Mutations in an antibody Fv designed against Metallosphaera sedula transcription factor E

The target was the TFE/IIEalpha-type helix-turn-helix domain of transcription factor E from the archaeon Metallosphaera sedula. The site spanned helices rich in charged residues and neighbouring strands bearing tyrosines, arginines and a tryptophan.

Target sequence: IDQLMKDMARDLLGEDVIDVLSFLLDNKTELTDEEMANKLNVKVNEVRKKLYALAEHGLVSYRRTRDKETGWYVYYWKANVDQIN

Starting Fv sequences: VH: QVQLVQSGAEVKKPGASVKVSCKASGYTFTKYYMHWVRQAPGQGLEWMGYIYAGNGEKKYNEKFKGKATMTSDTSASTAYMELSSLRSDDTAVYYCARSPDHDEGLDYWGQGTTVTVSS VL: DIVMTQSPSTLSASVGDRVTITCKASQSIYRMFAWYQQKPGKAPKLLISDALFLHSGVPSRFSGSGSGTEFTLTISSLQPDDFATYFCQQDYDDPYTFGQGTKLEIK

In silico complex, binder last:
């Protein structure tokens, strides 16, 4: 499943998105943009553009919550392993 | 409680330089990006770049490379932008503005520093 | 550089009106996009982040929509405090360019 999703992502979007997709597949739980950006040592917008590209093809999805202390929304991302056919 | 207070207005002659400061308070300075944005008289907003005090990362809009130099002093919670070789078309209001490490939105802005370049 | 083009450049409206301001990106930026309000002599103020999300403290009459290349800011019922200049900005790629602005004036 994981390798099939990576192969699909690579074919659709190229190699650049595989690092982000791999984190989500390896973790089995949700990750935030910030967590992935920290692990990749890049600014959050670089991760977010990859996540949006993956989401456009149905490979990842997110939910959001408002952080009451900061007033910002926090995105929690996951790989859509259950939806692969 | 979050505040960005910029240094006062400057009047300079062509060829001079200027260093604008932006003192931050009310938050952890090293956990936010500090951006610089300029606005020429009667014009729109122009993104100049950012500096991240947490690791020293900088990014410049290519248009301002060689013109602008961004630095920070973490112990003083202050960001700086120096403009060199000033020309009359560098006349503008210069803003500092922060973004968090989890989003790119500029949620707090300094009051602006007017730099006037005239002969 | 990604070009952000706002329309209209100037908009005249009355208190109580519903107004819509648009911003077009020269390429897809997904929802990596923000709206700002600026009053004369003041710094801009963040209204909406990630195209859709009302920032803390911004009145609920403001809303954002759009994805990809076209984005809108809507004010459902104008108040006197809303007469200002509005700017869009993309945060997809550096340089993080702004639109040229839309001045909202009292009719």
């Amino acid at each position: 499943i994981d390798q099939l999703m990576k192969d699909m992502a690579r074919d659709l979007l190229g190699e650049d998105v595989i690092d982000v997709l791999s984190f989500l597949l390896d973790n089995k739980t949700e990750l935030t943009d910030e967590e992935m950006a920290n692990k990749l040592n890049v600014k959050v917008n670089e991760v977010r553009k990859k996540l949006y590209a993956l989401a456009e093809h149905g490979l990842v999805s997110y939910r959001r919550t408002r952080d009451k202390e900061t007033g910002w929304y926090v995105y929690y991302w996951k790989a859509n392993v259950d939806q692969i056919n | 409680q979050v505040q960005l207070v910029q240094s006062g207005a400057e009047v300079k002659k062509p060829g001079a330089s200027v260093k604008v400061s932006c003192k931050a308070s009310g938050y952890t300075f090293t956990k936010y990006y500090m951006h610089w944005v300029r606005q020429a008289p009667g014009q729109g907003l122009e993104w100049m770049g950012y500096i991240y005090a947490g690791n020293g990362e900088k990014k410049y809009n290519e248009k301002f490379k060689g013109k602008a130099t961004m630095t920070s002093d973490t112990s003083a919670s202050t960001a700086y932008m120096e403009l060199s070789s000033l020309r009359s078309d560098d006349t503008a209001v210069y803003y500092c503005a922060r973004s968090p490490d989890h989003d790119e939105g500029l949620d707090y802005w300094g009051q602006g520093t007017t730099v006037t370049v005239s002969s | 550089d990604i070009v952000m083009t706002q329309s209209p450049s100037t908009l005249s409206a009355s208190v109580g009106d519903r107004v819509t301001i648009t911003c077009k990106a020269s390429q897809s930026i997904y929802r990596m996009f923000a709206w700002y309000q600026q009053k004369p002599g003041k710094a801009p103020k963040l209204l909406i982040s990630d195209a859709l999300f009302l920032h803390s403290g911004v009145p609920s009459r403001f809303s954002g929509s759009g994805s990809g290349t076209e984005f809108t800011l809507t004010i459902s019922s104008l108040q006197p405090d809303d007469f200002a200049t509005y700017f869009c900005q993309q945060d997809y790629d550096d340089p993080y360019t702004f639109g040229q602005g839309t001045k909202l004036e009292i009719k």

All structures and effects on binding described here were inferred by computation, and none was observed experimentally. Residues are numbered sequentially along each chain rather than by an antibody scheme, and those of the antibody are labelled heavy or light. Each round modified the current lead, the best design up to that point, beginning with the starting Fv.

Round 1 combined heavy D107Y with light Y92E. Heavy Asp107 had hydrogen-bonded to and rested against target Trp72, while light Tyr92 had lain against target Lys49 and made backbone hydrogen bonds to target Asn45 and Lys49. The variant ranked far worse and was discarded. It could not be placed reliably on the target, so its contacts were unknown. Crowding near the tryptophan or loss of the ring beside the lysine may have contributed, but the two effects could not be separated.

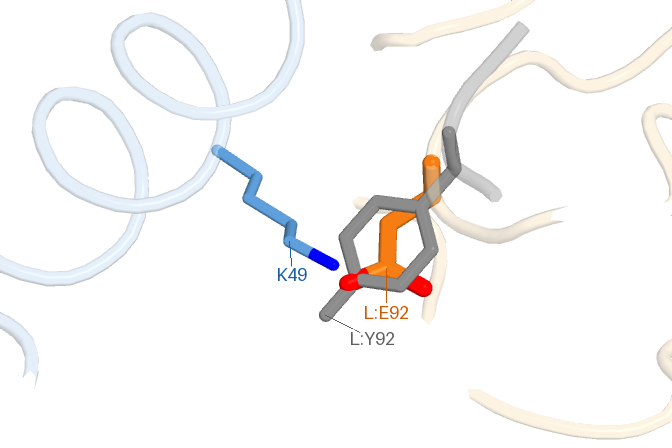
Light Y92E near target Lys49, with the old side chain in gray, the new one in orange and the target in blue. Only one of the repeated predictions is pictured each time, with dashes for its possible hydrogen bonds; the discussion ignores those that don't recur across predictions.

Round 2 introduced heavy P100T in CDR-H3, where the proline had packed against target Trp72. Predicted affinity was essentially unchanged, and the lead stayed as it was. Threonine only grazed the tryptophan, and heavy His102 lost its backbone hydrogen bond to target Arg48. New contacts, including a salt bridge from heavy Glu57 to target Lys43, may have offset these losses.

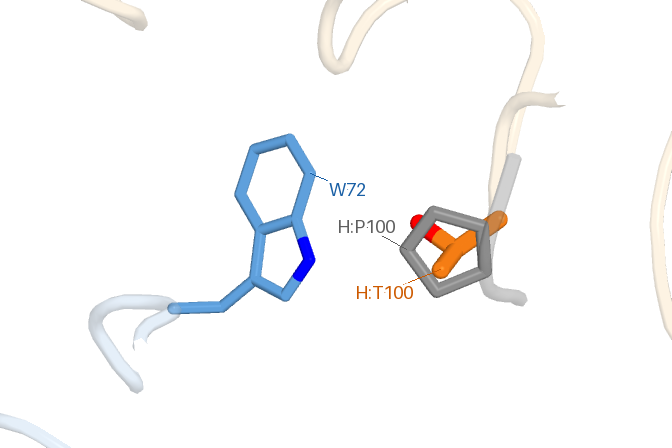
Heavy P100T beside target Trp72.

In round 3, heavy P100H put histidine in place of the same proline next to target Trp72. Predicted affinity fell sharply, and the mutation was dropped. No dependable binding arrangement emerged, although one plausible explanation was that the imidazole ring was too bulky for this part of the loop.

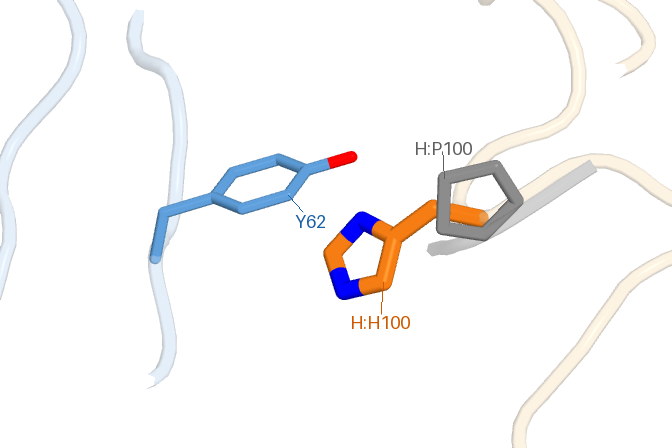
Heavy P100H with target Tyr62, the earlier binder superimposed on the new pose.

Round 4 tested light F53L in CDR-L2, whose phenylalanine had contacted target Arg64, Tyr73 and Tyr75 on the strands. The design ranked better and became the current lead. Leucine touched the same residues, and light Arg31 now lay near the like-charged target Arg64, so the contacts did not explain the gain. A smaller, nonplanar hydrophobic side chain may simply have fitted this surface more comfortably.

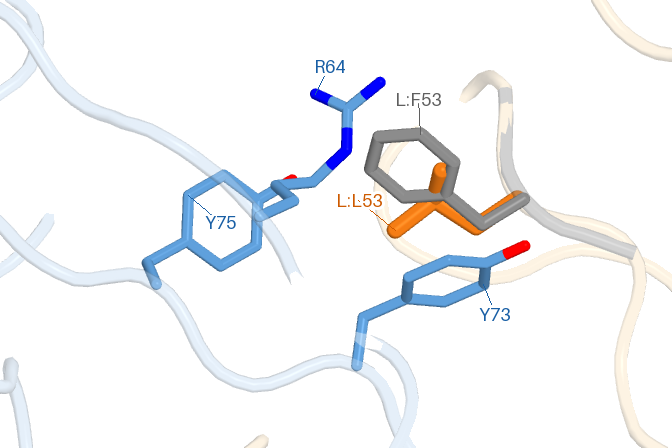
Light F53L with target Arg64, Tyr73 and Tyr75.

Round 5 made heavy D103S, replacing an aspartate that had formed a salt bridge with target Arg48 and touched target Trp72. This ranked worse than the current lead and was not kept. Serine still reached the tryptophan but not the arginine, which paired with light Asp50 instead. Heavy Glu104 also lost its hydrogen bond to the backbone of target Asn45. Serine was probably too short to provide a polar anchor for the loop here.

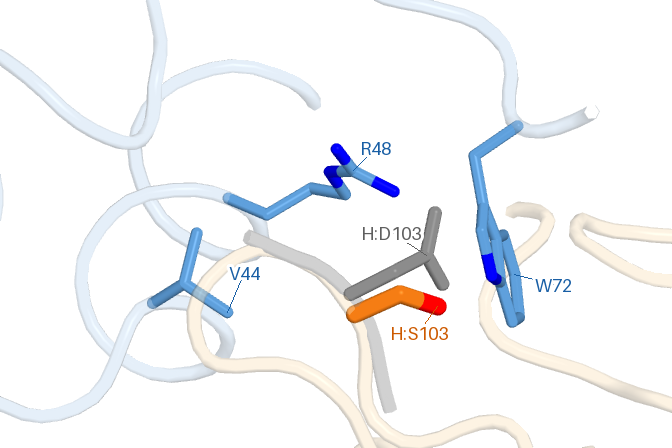
Heavy D103S with target Val44, Arg48 and Trp72.

Round 6 returned to the proline lying against target Trp72, with heavy P100N. The ranking was about the same, so proline stayed. Asparagine maintained the tryptophan contact and heavy Tyr32 joined it, while heavy Asp103 lost its contacts with target Arg48 and Trp72. Taken with the threonine and histidine results, this suggested that compact size mattered more at this position than the proline ring itself.

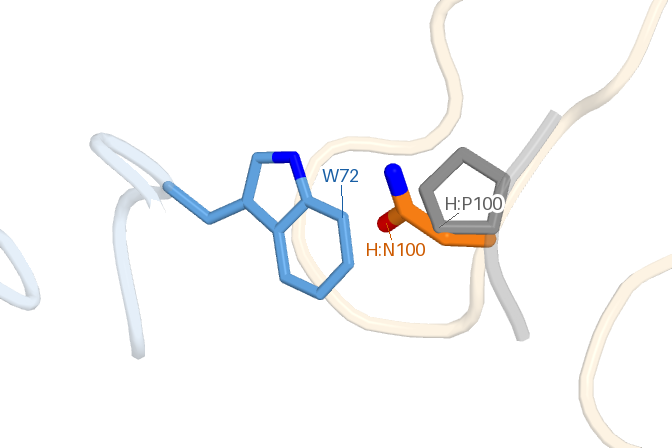
Heavy P100N beside target Trp72.

In round 7, light M32Y altered a CDR-L1 methionine that had nestled among target Asn45, Arg48, Lys49 and Tyr52. The variant ranked far worse and was set aside. Its position on the target was too uncertain for contacts to be assigned. A flexible methionine can follow the contours of a helix face, and a broad, rigid tyrosine probably could not fit the same space.

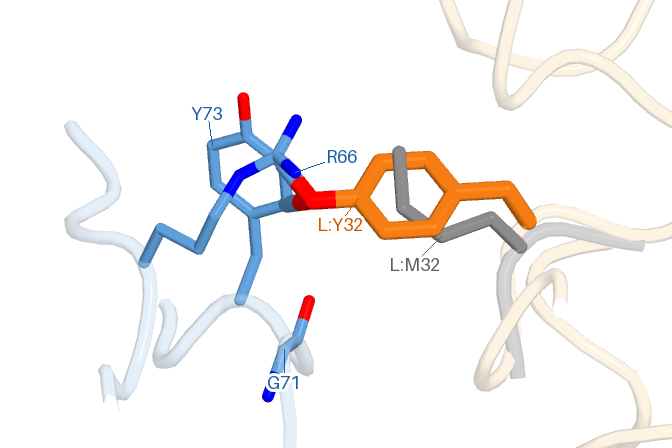
Light M32Y with target Arg66, Gly71 and Tyr73, the earlier binder superimposed on the new pose.

Round 8 examined light D91L in CDR-L3, where the aspartate had hydrogen-bonded through its backbone to target Asn45. Predicted affinity fell steeply, leaving the current lead in place. Leucine scarcely reached the asparagine, heavy Tyr33 and Tyr50 lost their packing against target Lys43, and heavy His102 moved into contact with target Lys43 and Asn45. Because the original bond came from the backbone, the aspartate side chain may have acted indirectly, by supporting the arrangement of the surrounding loops.

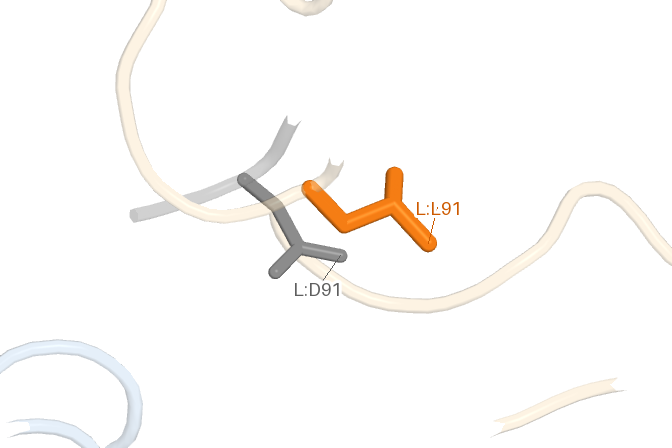
The site of light D91L, with no target residue near enough to be drawn.

Round 9 brought heavy Y33Q to CDR-H1, where the tyrosine had leaned on target Lys43. The design ranked worse and was not carried forward. Glutamine made no persistent target contact, and heavy Tyr50 switched from packing against the lysine to hydrogen bonding with it. An aromatic ring can cover the hydrocarbon stem of a lysine, and the narrower, polar glutamine probably could not do the same.

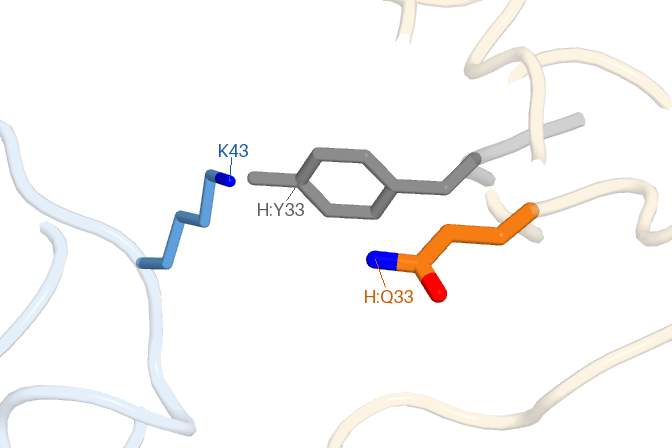
Heavy Y33Q near target Lys43.

Round 10 paired heavy S99E with light H55L. Heavy Ser99 had only brushed target Lys43, and light His55 had sat against target Trp72. Predicted affinity rose, and both mutations entered the current lead. Heavy Glu99 formed a salt bridge with the lysine as heavy Glu104 gave up its own, and light Leu55 kept the tryptophan contact. Heavy His102 lost its contacts with target Arg48 and Trp72. A better-placed carboxylate, a more hydrophobic neighbour for the tryptophan, or both could have accounted for the gain, since neither mutation was tested alone.

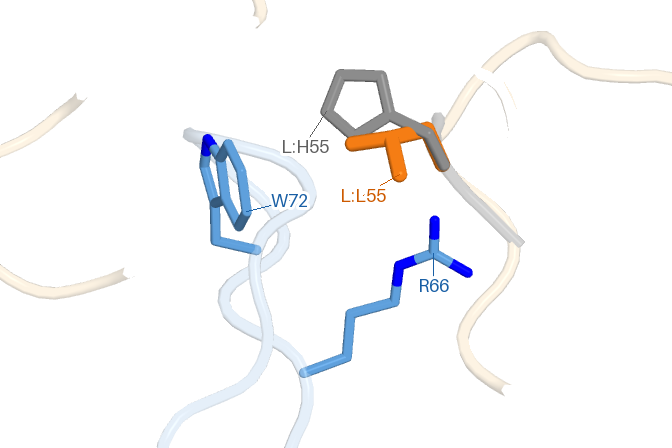
Light H55L with target Arg66 and Trp72.

In round 11, heavy D103N neutralized the aspartate that had paired with target Arg48 and rested on target Trp72. Predicted affinity held about level, and the mutation was not adopted. Asparagine kept the tryptophan contact and hydrogen-bonded to the backbone of target Tyr73, while light Asp50 took up a salt bridge with the arginine. That same replacement bridge had not rescued serine, so asparagine's aspartate-like shape and new hydrogen bond were the likelier reasons it was tolerated.

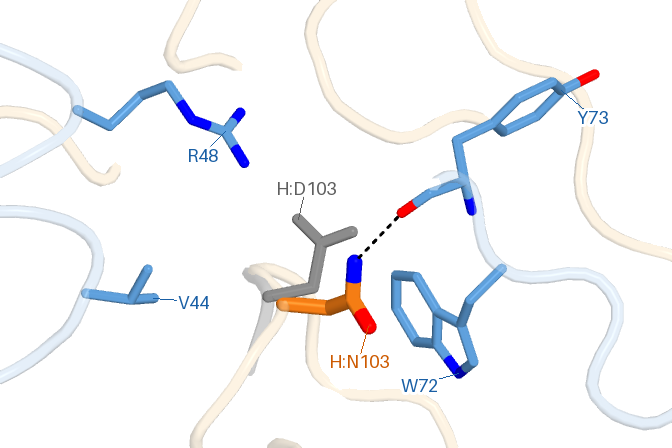
Heavy D103N with target Val44, Arg48, Trp72 and Tyr73.

Round 12 combined heavy E104D and light M32D. Heavy Glu104 had touched target Asn45, and light Met32 had spanned target Asn45, Arg48, Lys49 and Tyr52. The pair ranked far worse and was discarded. Heavy Asp104 lay against target Trp72 instead, and light Asp32 reached only target Tyr52, to which it hydrogen-bonded. Heavy Pro100 and Asp103 both lost their packing against the tryptophan. Shorter, charged side chains probably left the helix poorly covered, though each mutation's share of the loss was unknown.

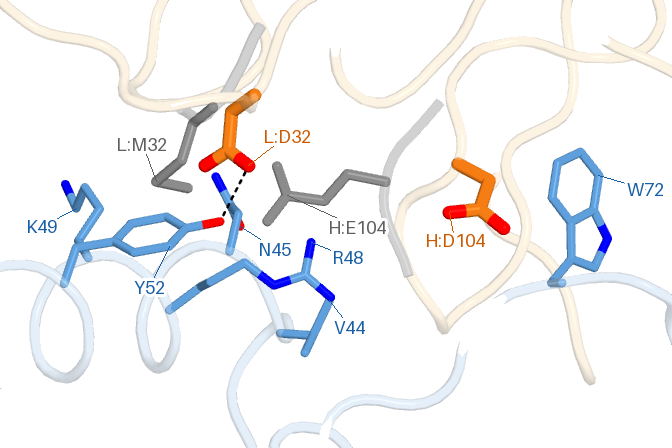
Light M32D and heavy E104D with target Asn45, Arg48, Lys49, Tyr52 and Trp72.

Round 13 tested heavy H102W, at a histidine whose contact in the current lead was with target Glu34. The variant ranked better and took over as the lead. The new tryptophan retained that contact and extended to target Thr70 and Trp72. Its larger ring system probably helped by bridging the helical and strand portions of the site and burying more surface.

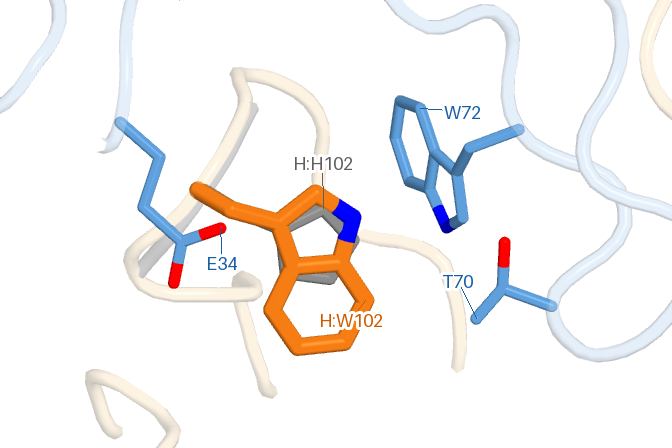
Heavy H102W with target Glu34, Thr70 and Trp72.

Round 14 joined heavy D101G to heavy D103N. Heavy Asp101 had lain close to the like-charged target Glu34, and heavy Asp103 had bridged to target Arg48 while touching target Trp72. There was no appreciable change in ranking, and neither mutation was kept. Glycine made only marginal contact with target Val44. Asparagine stayed against the tryptophan and hydrogen-bonded to target Arg48 and the backbone of target Tyr73. Any relief of charge repulsion may have been cancelled by losses elsewhere, including the contact between heavy Trp102 and target Trp72.

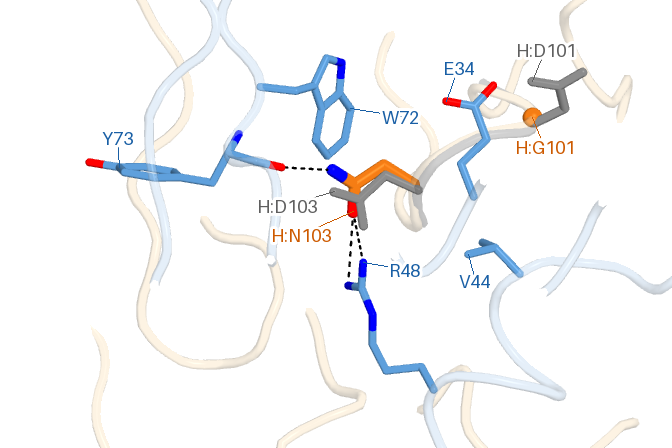
Heavy D101G and D103N with target Glu34, Val44, Arg48, Trp72 and Tyr73.

Round 15 introduced heavy Y50Q together with heavy E104H, at residues that had packed against target Lys43 and Asn45, respectively. Predicted affinity fell, and the current lead was retained. Heavy Gln50 still touched the lysine, whereas heavy His104 hydrogen-bonded to target Arg48 instead of contacting the asparagine. Light Tyr96 and Leu54 lost hydrogen bonds to target Asn45 and Arg66, respectively, and light Leu55 parted from target Trp72. This suggested a shift in how the light chain sat, which could not be assigned to either mutation alone.

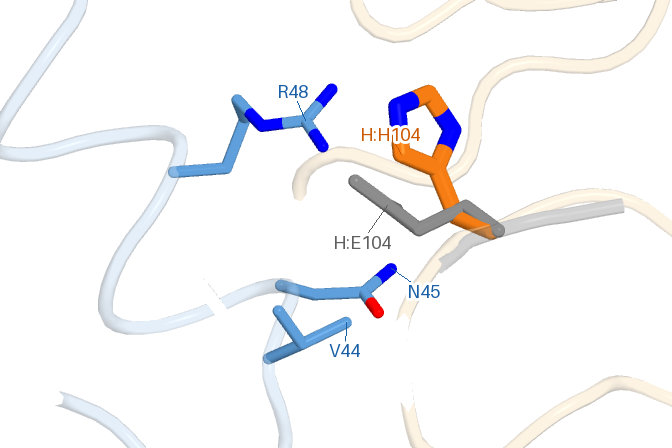
Heavy E104H with target Val44, Asn45 and Arg48.

The best design overall came from round 13 and carried heavy S99E and H102W with light F53L and H55L. It ranked far better than the starting Fv, and its interface was predicted with confidence.

Final Fv sequences: VH: QVQLVQSGAEVKKPGASVKVSCKASGYTFTKYYMHWVRQAPGQGLEWMGYIYAGNGEKKYNEKFKGKATMTSDTSASTAYMELSSLRSDDTAVYYCAREPDWDEGLDYWGQGTTVTVSS VL: DIVMTQSPSTLSASVGDRVTITCKASQSIYRMFAWYQQKPGKAPKLLISDALLLLSGVPSRFSGSGSGTEFTLTISSLQPDDFATYFCQQDYDDPYTFGQGTKLEIK

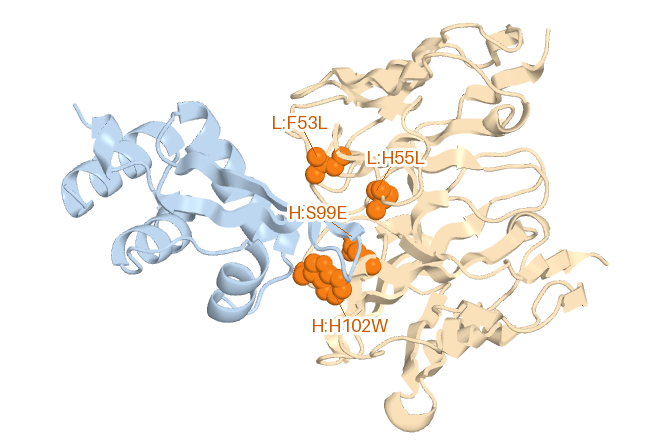
The whole final complex, with the target in pale blue, the binder in pale orange and the side chains that differ from the start as orange spheres.

On the target's strands, the predictions favored surrounding Trp72 with side chains from both antibody chains: heavy Pro100, Trp102, Asp103 and Asp107, and light Leu46 and Leu55. They preferred a large aromatic residue at heavy 102, able to reach target Glu34 and Thr70 as well, and leucine over phenylalanine at light 53, against target Arg64, Tyr73 and Tyr75. Heavy 103 accepted aspartate or asparagine, apparently needing a polar group with enough reach more than a negative charge. Heavy 100 accepted the compact proline, threonine or asparagine.

Along the target's helix from Asn45 to Tyr52, the favored design placed a flexible, hydrophobic methionine at light 32, supported by hydrogen bonds from light Tyr92 and Tyr96 and a salt bridge from light Asp93 to target Lys49. It met the adjoining target Lys43 with aromatic rings at heavy 33 and 50 and a glutamate at heavy 99, although that glutamate was only assessed together with leucine at light 55.

The predictions argued against histidine at heavy 100, serine at heavy 103, glutamine at heavy 33, tyrosine at light 32 and leucine in place of light Asp91. They also favored retaining heavy Tyr50, Glu104 and Asp107 and light Tyr92, with less certainty, because those residues were only changed in pairs.